Student: The target is the MaoC like domain-containing protein from Maricaulis: MNRTASLERSFSQADFDAFAHVSGDNNPIHVDPEFAARTRFGQTVAHGALLCAVLRGLVEELVPGGRQIRQATQYSAPSPVDQRLRFDAEMVAENGSVARIRLQVMRLSDMVITCSGETEVEA

The starting nanobody, numbered sequentially along its chain, is: EVQLVESGGGLVQAGESLRLSCAASGSTVSIQNMGWYRQPPGKQREGVAAIFSNGDTVYAESVKGRFAISKANAKNTVYLQMNSLRPEDTAVYYCKVLRGYRDYWGQGTQVTVSS

Modelled complex:
Amino acid sequence: MNRTASLERSFSQADFDAFAHVSGDNNPIHVDPEFAARTRFGQTVAHGALLCAVLRGLVEELVPGGRQIRQATQYSAPSPVDQRLRFDAEMVAENGSVARIRLQVMRLSDMVITCSGETEVEA
Amino acid sequence: EVQLVESGGGLVQAGESLRLSCAASGSTVSIQNMGWYRQPPGKQREGVAAIFSNGDTVYAESVKGRFAISKANAKNTVYLQMNSLRPEDTAVYYCKVLRGYRDYWGQGTQVTVSS
């Protein structure tokens, strides 16, 4: 069985606002609920970078101190405010000092994958 | 290449149970995240249940307490036990390997629940 790390959480609007502040990405789809309500999303949604930040924490659990060689991610659906999300990182291969890790985020209300990808990390 | 074959669908009355099976080949279910999805008539495909490689399970709110997903690793098979079926559970049910950006689906099995 492969080594895995996972966690479940939601993000509040305050979480999105804080991330917007520190990242400088103030696109209203992330921080303005009235704007978001008028879009097809209906709610504010997480920055892709915020999802990646949580996934990086799981990668650190699997390969402490590891150096990222590459990462590829796709954002296939929105991760709205206040919805429970499941984050997964799974080590799928080890070749010498390099680990290949599968990444996934799932919206738990309807089991839609919102982010998927892979990273390679050198220990 | 992964192949998935769903079976166990059929016509039942409300309140009855069915067990769906998903036999996998080309991949080992013990190391994969697996899911069941359904497409009700005239509607978009929606998630039903998932079982992760570590054994964790998640369920759509509409089926919690009624449906149970499991694996039989020796048979390389994933199951969906569906209890207390309702007419709204009528759909084609699909099994899926939940991989990064490449997903493998089965062909589907019809479940029809009459009132």
């Amino acid at each position: 069985m492969n080594r895995t790390a996972s966690l479940e959480r939601s993000f509040s609007q305050a979480d999105f606002d804080a991330f917007a502040h520190v990242s400088g990405d103030n696109n209203p789809i992330h921080v303005d609920p009235e704007f978001a309500a008028r879009t097809r999303f209906g709610q504010t949604v997480a920055h892709g970078a915020l999802l990646c930040a949580v996934l990086r924490g799981l990668v650190e659990e699997l390969v402490p101190g590891g150096r990222q060689i590459r990462q590829a991610t796709q954002y296939s659906a929105p991760s709205p405010v206040d919805q429970r999300l499941r984050f997964d990182a799974e080590m799928v291969a080890e070749n010498g000092s390099v680990a290949r890790i599968r990444l996934q985020v799932m919206r738990l209300s309807d089991m839609v994958i919102t982010c998927s990808g892979e990273t390679e990390v050198e220990a | 290449e992964v192949q998935l074959v769903e079976s166990g669908g059929g016509l039942v009355q409300a309140g009855e149970s069915l067990r769906l099976s998903c036999a996998a080949s080309g991949s080992t279910v013990s190391i994969q995240n697996m899911g069941w999805y359904r497409q009700p008539p005239g509607k978009q495909r929606e998630g039903v249940a998932a079982i992760f490689s570590n054994g964790d399970t998640v369920y759509a709110e509409s089926v919690k307490g009624r449906f149970a997903i499991s694996k039989a690793n020796a048979k390389n098979t994933v199951y969906l036990q569906m209890n207390s079926l309702r007419p709204e559970d009528t759909a084609v049910y699909y099994c899926k390997v939940l991989r990064g950006y490449r997903d493998y689906w089965g062909q589907g099995t019809q479940v029809t629940v009459s009132s």

All structures and changes in binding here are computed predictions, with no measurement to confirm them.

What does the first round, p.Phe52Tyr with p.Asn54Thr in CDR2, do?

Tutor: Predicted affinity falls, so the starting design remains the baseline. Binder Phe52 rests against target Arg86, Asp88 and Met106, while binder Asn54 only grazes the surface. The variant cannot be placed reliably, and neither mutation can be singled out.

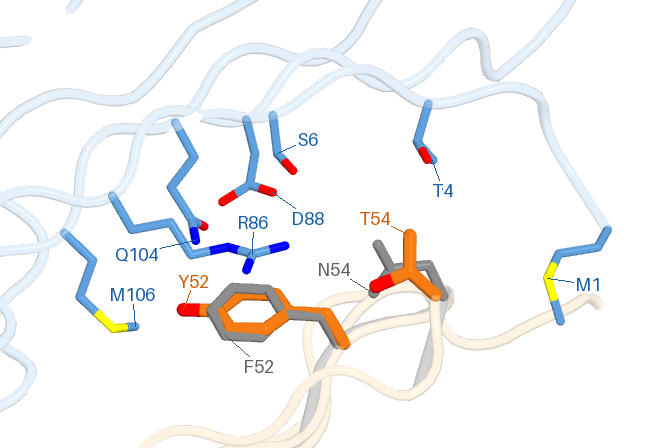
Mutations p.Phe52Tyr and p.Asn54Thr are overlaid on the earlier pose, with old side chains gray, new ones orange and target residues, including Thr4, Arg86, Asp88 and Met106, blue. Dashes in these pictures mark polar contacts in a single prediction; only those that persist from model to model count as bonds in the text.

Student: What about p.Arg99Thr in CDR3?

Tutor: It is predicted to bind more tightly and becomes the baseline. Arg99 has no stable partner, whereas Thr99 lies against target Arg102. Binder Leu98 also gains a backbone hydrogen bond to target Gln104 and contact with Met106. Removing a positive charge near a target arginine may let the loop settle closer.

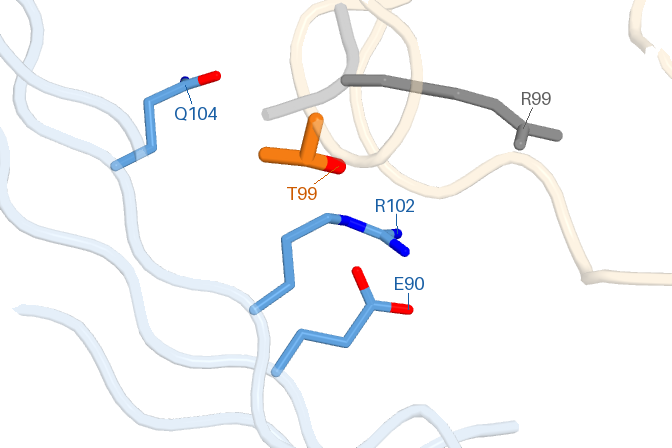
Mutation p.Arg99Thr is shown with target Glu90, Arg102 and Gln104.

Student: And p.Asn33Leu in CDR1?

Tutor: This is expected to be a much weaker binder and is dropped. Asn33 only brushes target Asp88, and the variant has no dependable pose, so the contacts do not explain the loss.

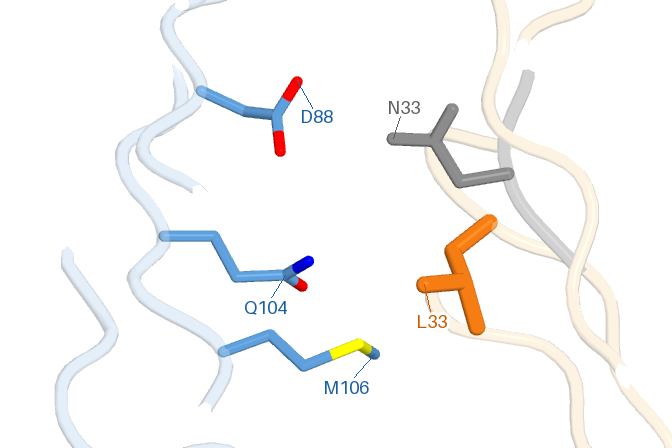
Mutation p.Asn33Leu appears beside target Asp88, Gln104 and Met106.

Student: How does p.Tyr101Phe with p.Arg102Ser in CDR3 fare?

Tutor: Predicted affinity rises, and both are kept. In the baseline, Tyr101 has no lasting contact, but Phe101 nestles against target Ala72, Thr73, Gln74 and Gly117. Binder position 102 stays uninvolved. A ring without a hydroxyl may suit this patch, though losing the arginine's charge could also contribute.

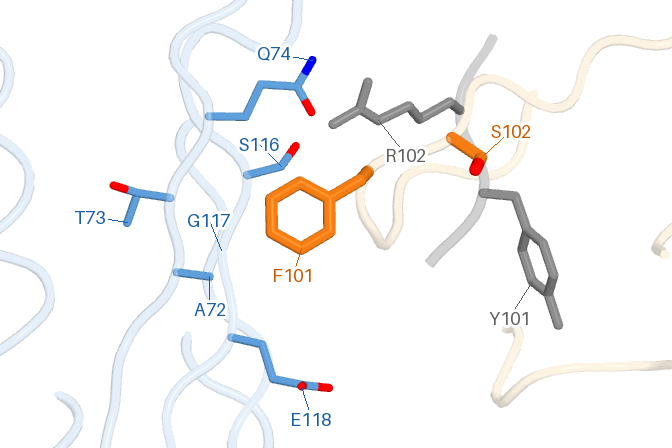
Mutations p.Tyr101Phe and p.Arg102Ser are shown with target Ala72, Thr73, Gln74 and Gly117, the old binder overlaid on the new pose.

Student: What happens with p.Phe52Val?

Tutor: The variant is predicted to bind far more weakly, so Phe52 stays. No convincing pose emerges. Short, branched valine probably cannot span target Arg86, Asp88 and Met106 as the ring does.

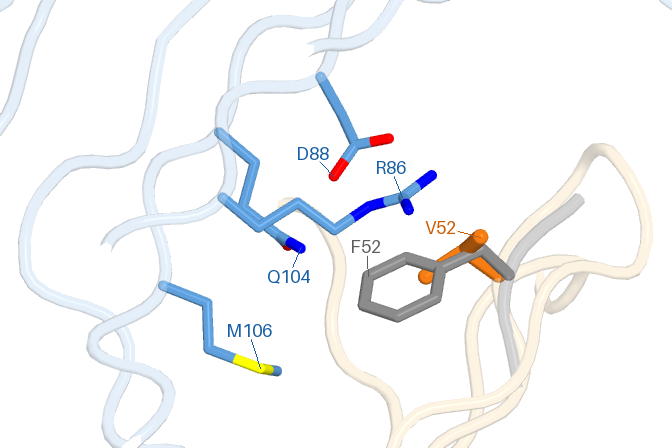
Mutation p.Phe52Val is overlaid on the earlier pose beside target Arg86, Asp88 and Met106.

Student: And p.Asn54Ile?

Tutor: It is expected to reduce affinity and is discarded. Asn54 skims target Thr4, Ser6 and Arg86, while isoleucine skims only Thr4. Binder Phe52 also loses its packing with target Asp88, and binder Asp56 its packing with Arg86. A hydrophobic residue at this polar edge may disturb its neighbours.

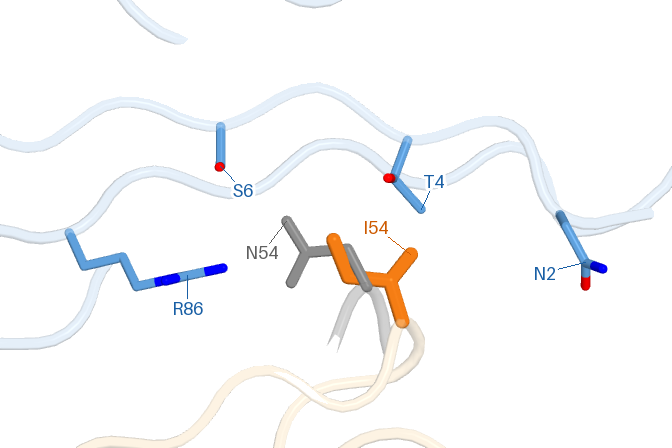
Mutation p.Asn54Ile is drawn with target Asn2, Thr4, Ser6 and Arg86.

Student: What about p.Asp56Val and p.Tyr59Phe in CDR2, plus p.Gly100Ser in CDR3?

Tutor: Predicted affinity falls sharply, and the baseline stands. Binder Asp56 forms a salt bridge with target Arg86, Tyr59 grazes target Met111, and Gly100 makes a backbone hydrogen bond to target Ser116. The variant has no reliable pose. Losing the charge pair is a plausible cause, but this round does not isolate it.

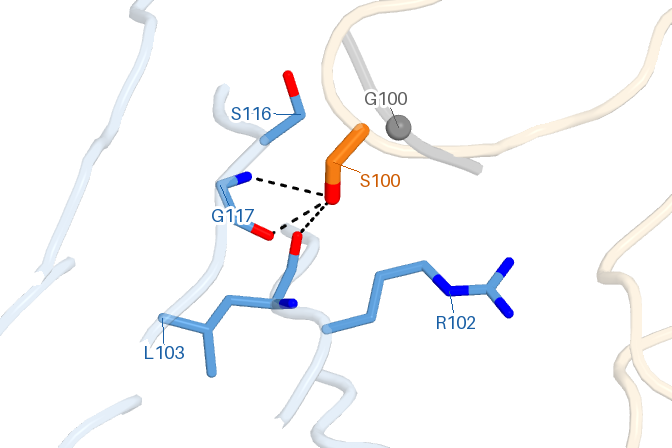
Mutation p.Gly100Ser appears with target Arg102, Ser116 and Gly117.

Student: How does p.Phe52Met compare?

Tutor: Predicted affinity is about unchanged, and Phe52 is retained. Methionine keeps contact with target Arg86 and Met106 but loses Asp88. Binder Asn33, Ser53 and Asn54 gain hydrogen bonds to target Gln104, Glu90 and Thr4, respectively. A long, nonpolar side chain apparently can replace the ring.

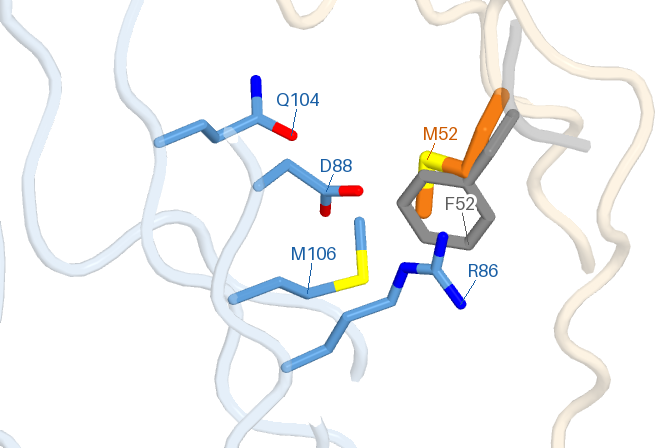
Mutation p.Phe52Met is shown beside target Arg86, Asp88 and Met106.

Student: And p.Phe101Leu?

Tutor: It is expected to bind about as tightly, so Phe101 stays. Leucine keeps target Gln74 and Gly117, trading Ala72 and Thr73 for Ser116, while binder Ser53 gains a hydrogen bond to target Glu90. This patch seems to accept either hydrophobic side chain.

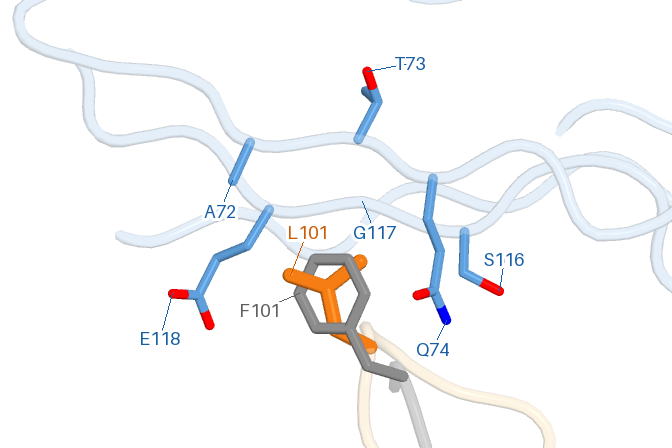
Mutation p.Phe101Leu is drawn with target Ala72, Gln74, Ser116 and Gly117.

Student: What does p.Ile31Arg in CDR1 do?

Tutor: It is expected to enhance affinity and joins the baseline. Ile31 has no consistent contact, whereas Arg31 makes a backbone hydrogen bond to target Arg102. Binder Asn33 and Ser53 also gain hydrogen bonds to target Gln104 and Glu90, suggesting that the benefit extends to nearby residues.

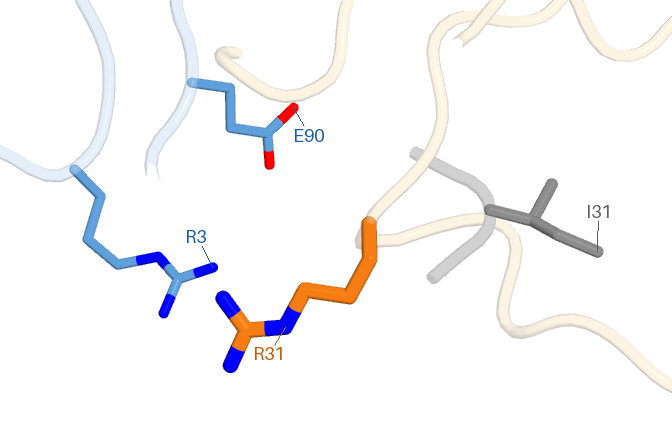
Mutation p.Ile31Arg appears with target Arg3 and Glu90, the old binder overlaid on the new pose.

Student: What if p.Asn33Leu and p.Gly100Ser come together?

Tutor: That variant is predicted to bind much more weakly and is set aside. Leu33 contacts target Met106 but gives up asparagine's hydrogen bond to Gln104. Binder position 100 loses its backbone bond to target Ser116, and framework Tyr37 no longer packs against target Met111. The new contact seemingly cannot offset these losses.

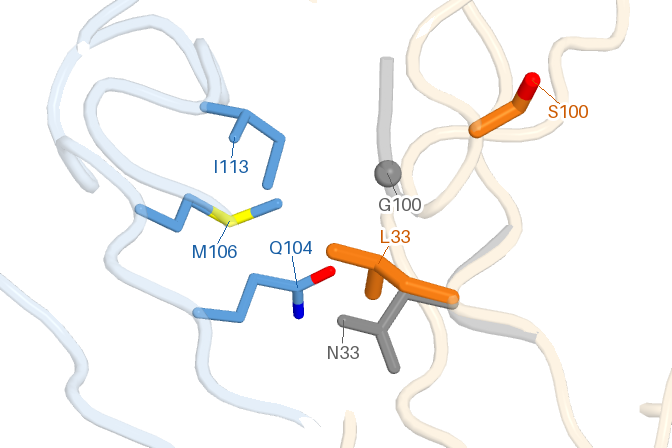
Mutations p.Gly100Ser and p.Asn33Leu are shown with target Gln104, Met106 and Ile113, the old binder overlaid on the new pose.

Student: And p.Asn33Leu and p.Gly100Ser with p.Asp103Glu in CDR3?

Tutor: Predicted affinity rises, and all three enter the baseline. Leu33 now lies across target Gln104, Met106 and Ile113. Ser100 keeps the backbone bond to target Ser116, adds a backbone-to-backbone bond with Gly117 and hydrogen-bonds to Glu118. Binder Phe101 gains a backbone bond to target Gln74, although binder Leu98 loses its bond to Gln104 and Thr99 leaves target Arg102.

Only p.Asp103Glu separates this variant from the previous one, so it makes the difference in this setting. Yet Asp103 has no stable contact and Glu103 merely brushes target Ile113. The effect may be indirect, through the shape of CDR3.

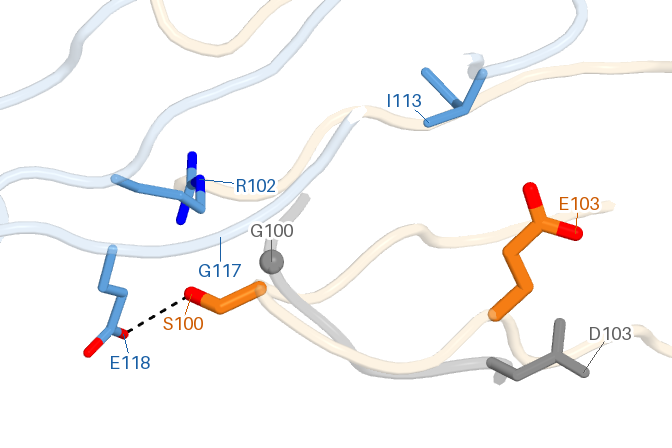
Mutations p.Gly100Ser and p.Asp103Glu appear with target Arg102, Ile113, Gly117 and Glu118.

Student: What about p.Leu98Asp in CDR3?

Tutor: This is expected to be a stronger binder and is carried forward. Leu98 leans on target Gln104 and Ile113. Aspartate keeps the Ile113 contact and restores the backbone hydrogen bond to Gln104, perhaps because a smaller, polar residue fits better beside that glutamine.

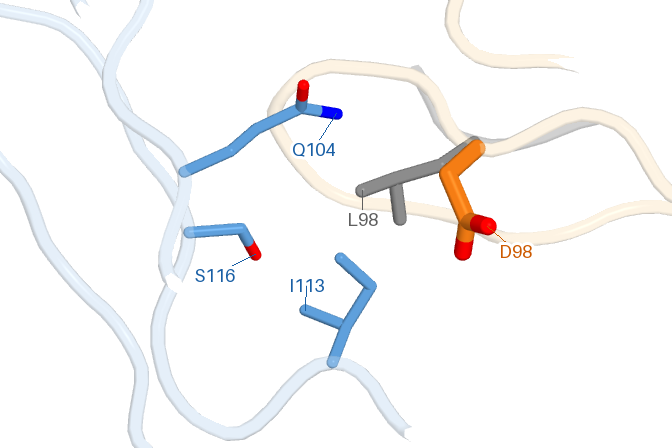
Mutation p.Leu98Asp is drawn with target Gln104, Ile113 and Ser116.

Student: How does p.Leu33Phe fare?

Tutor: Predicted affinity falls, so Leu33 stays. Phenylalanine contacts target Gln104 and Met106 but loses Ile113. Although binder Asn54 gains a hydrogen bond to target Arg86, the larger, flat ring probably fits less well than leucine.

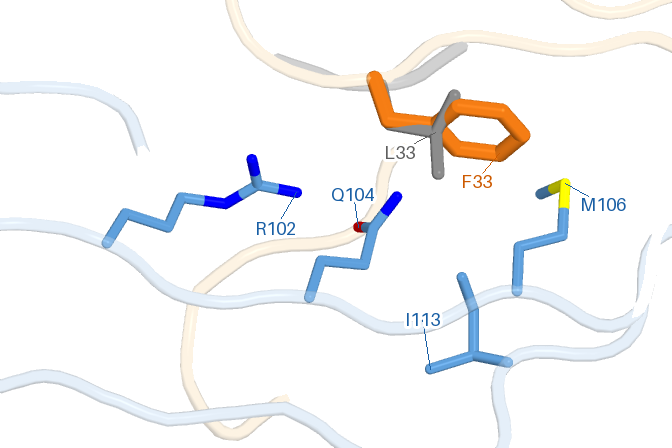
Mutation p.Leu33Phe appears beside target Gln104, Met106 and Ile113.

Student: And p.Ala50Gly and p.Asp56Tyr in CDR2, with p.Asp98Leu?

Tutor: Together they are expected to reduce affinity greatly, and none is kept. Gly50 loses alanine's light touch on target Met106. Tyr56 still lies against target Arg86 and hydrogen-bonds to Glu8, but cannot form the salt bridge. Leu98 forfeits the backbone bond to target Gln104, and binder Tyr37 loses its packing with target Met111. Undoing the favorable mutation at 98 probably contributes, but each mutation's share is unknown.

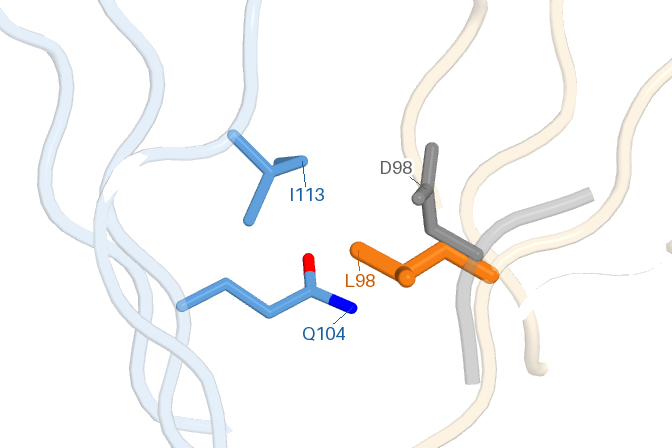
Mutation p.Asp98Leu is shown with target Gln104 and Ile113.

Student: What does p.Val58Ala in CDR2 do?

Tutor: Predicted affinity holds roughly level, and the baseline keeps Val58. Valine sits against target Leu108 and Met111, which alanine scarcely reaches. Binder Ala50 gains packing with target Met106, which may compensate.

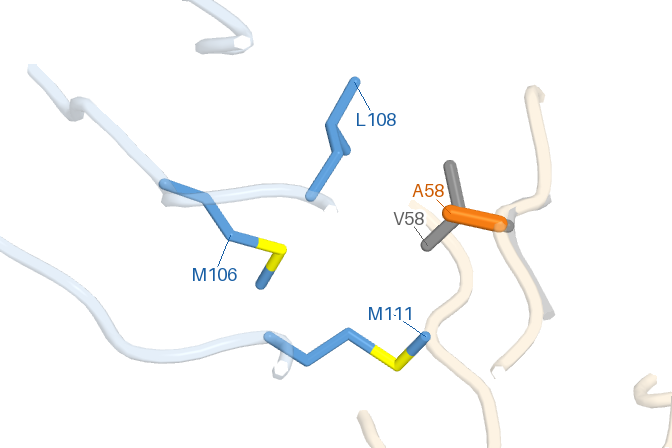
Mutation p.Val58Ala is drawn with target Met106, Leu108 and Met111.

Student: Which design comes out best overall?

Tutor: The one carrying p.Ile31Arg, p.Asn33Leu, p.Leu98Asp, p.Arg99Thr, p.Gly100Ser, p.Tyr101Phe, p.Arg102Ser and p.Asp103Glu, which is predicted to bind far more tightly than the start: EVQLVESGGGLVQAGESLRLSCAASGSTVSRQLMGWYRQPPGKQREGVAAIFSNGDTVYAESVKGRFAISKANAKNTVYLQMNSLRPEDTAVYYCKVDTSFSEYWGQGTQVTVSS

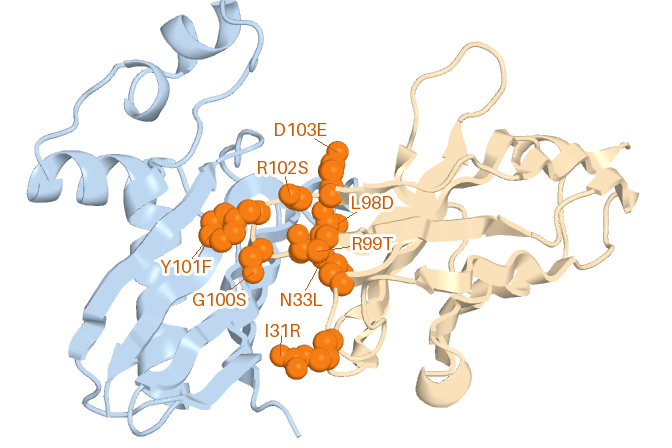
The final complex shows the target in pale blue and the binder in pale orange, with side chains that differ from the start as orange spheres.

Student: So what does this target want from a binder?

Tutor: The predictions favor hydrophobic contact around target Met106, Met111 and Ile113, supplied by binder Leu33, Tyr37, Phe52 and Val58. Methionine is tolerated at 52 and alanine at 58. Phenylalanine or leucine at binder position 101 covers a second patch around target Gln74 and Gly117.

They also favor polar partners around that core: binder Asp56 for target Arg86, Asp98 for target Gln104, Arg31 for target Arg102 and the Val92 backbone, and Ser100 for the target strand from Ser116 to Glu118. Binder Leu33 and Ser100 are favored only when accompanied by Glu103.

In the binder, the predictions argue against valine at 52, isoleucine at 54, phenylalanine at 33 and arginine at 99. Replacing Asp56 also looks risky, though that evidence comes only from combined mutations.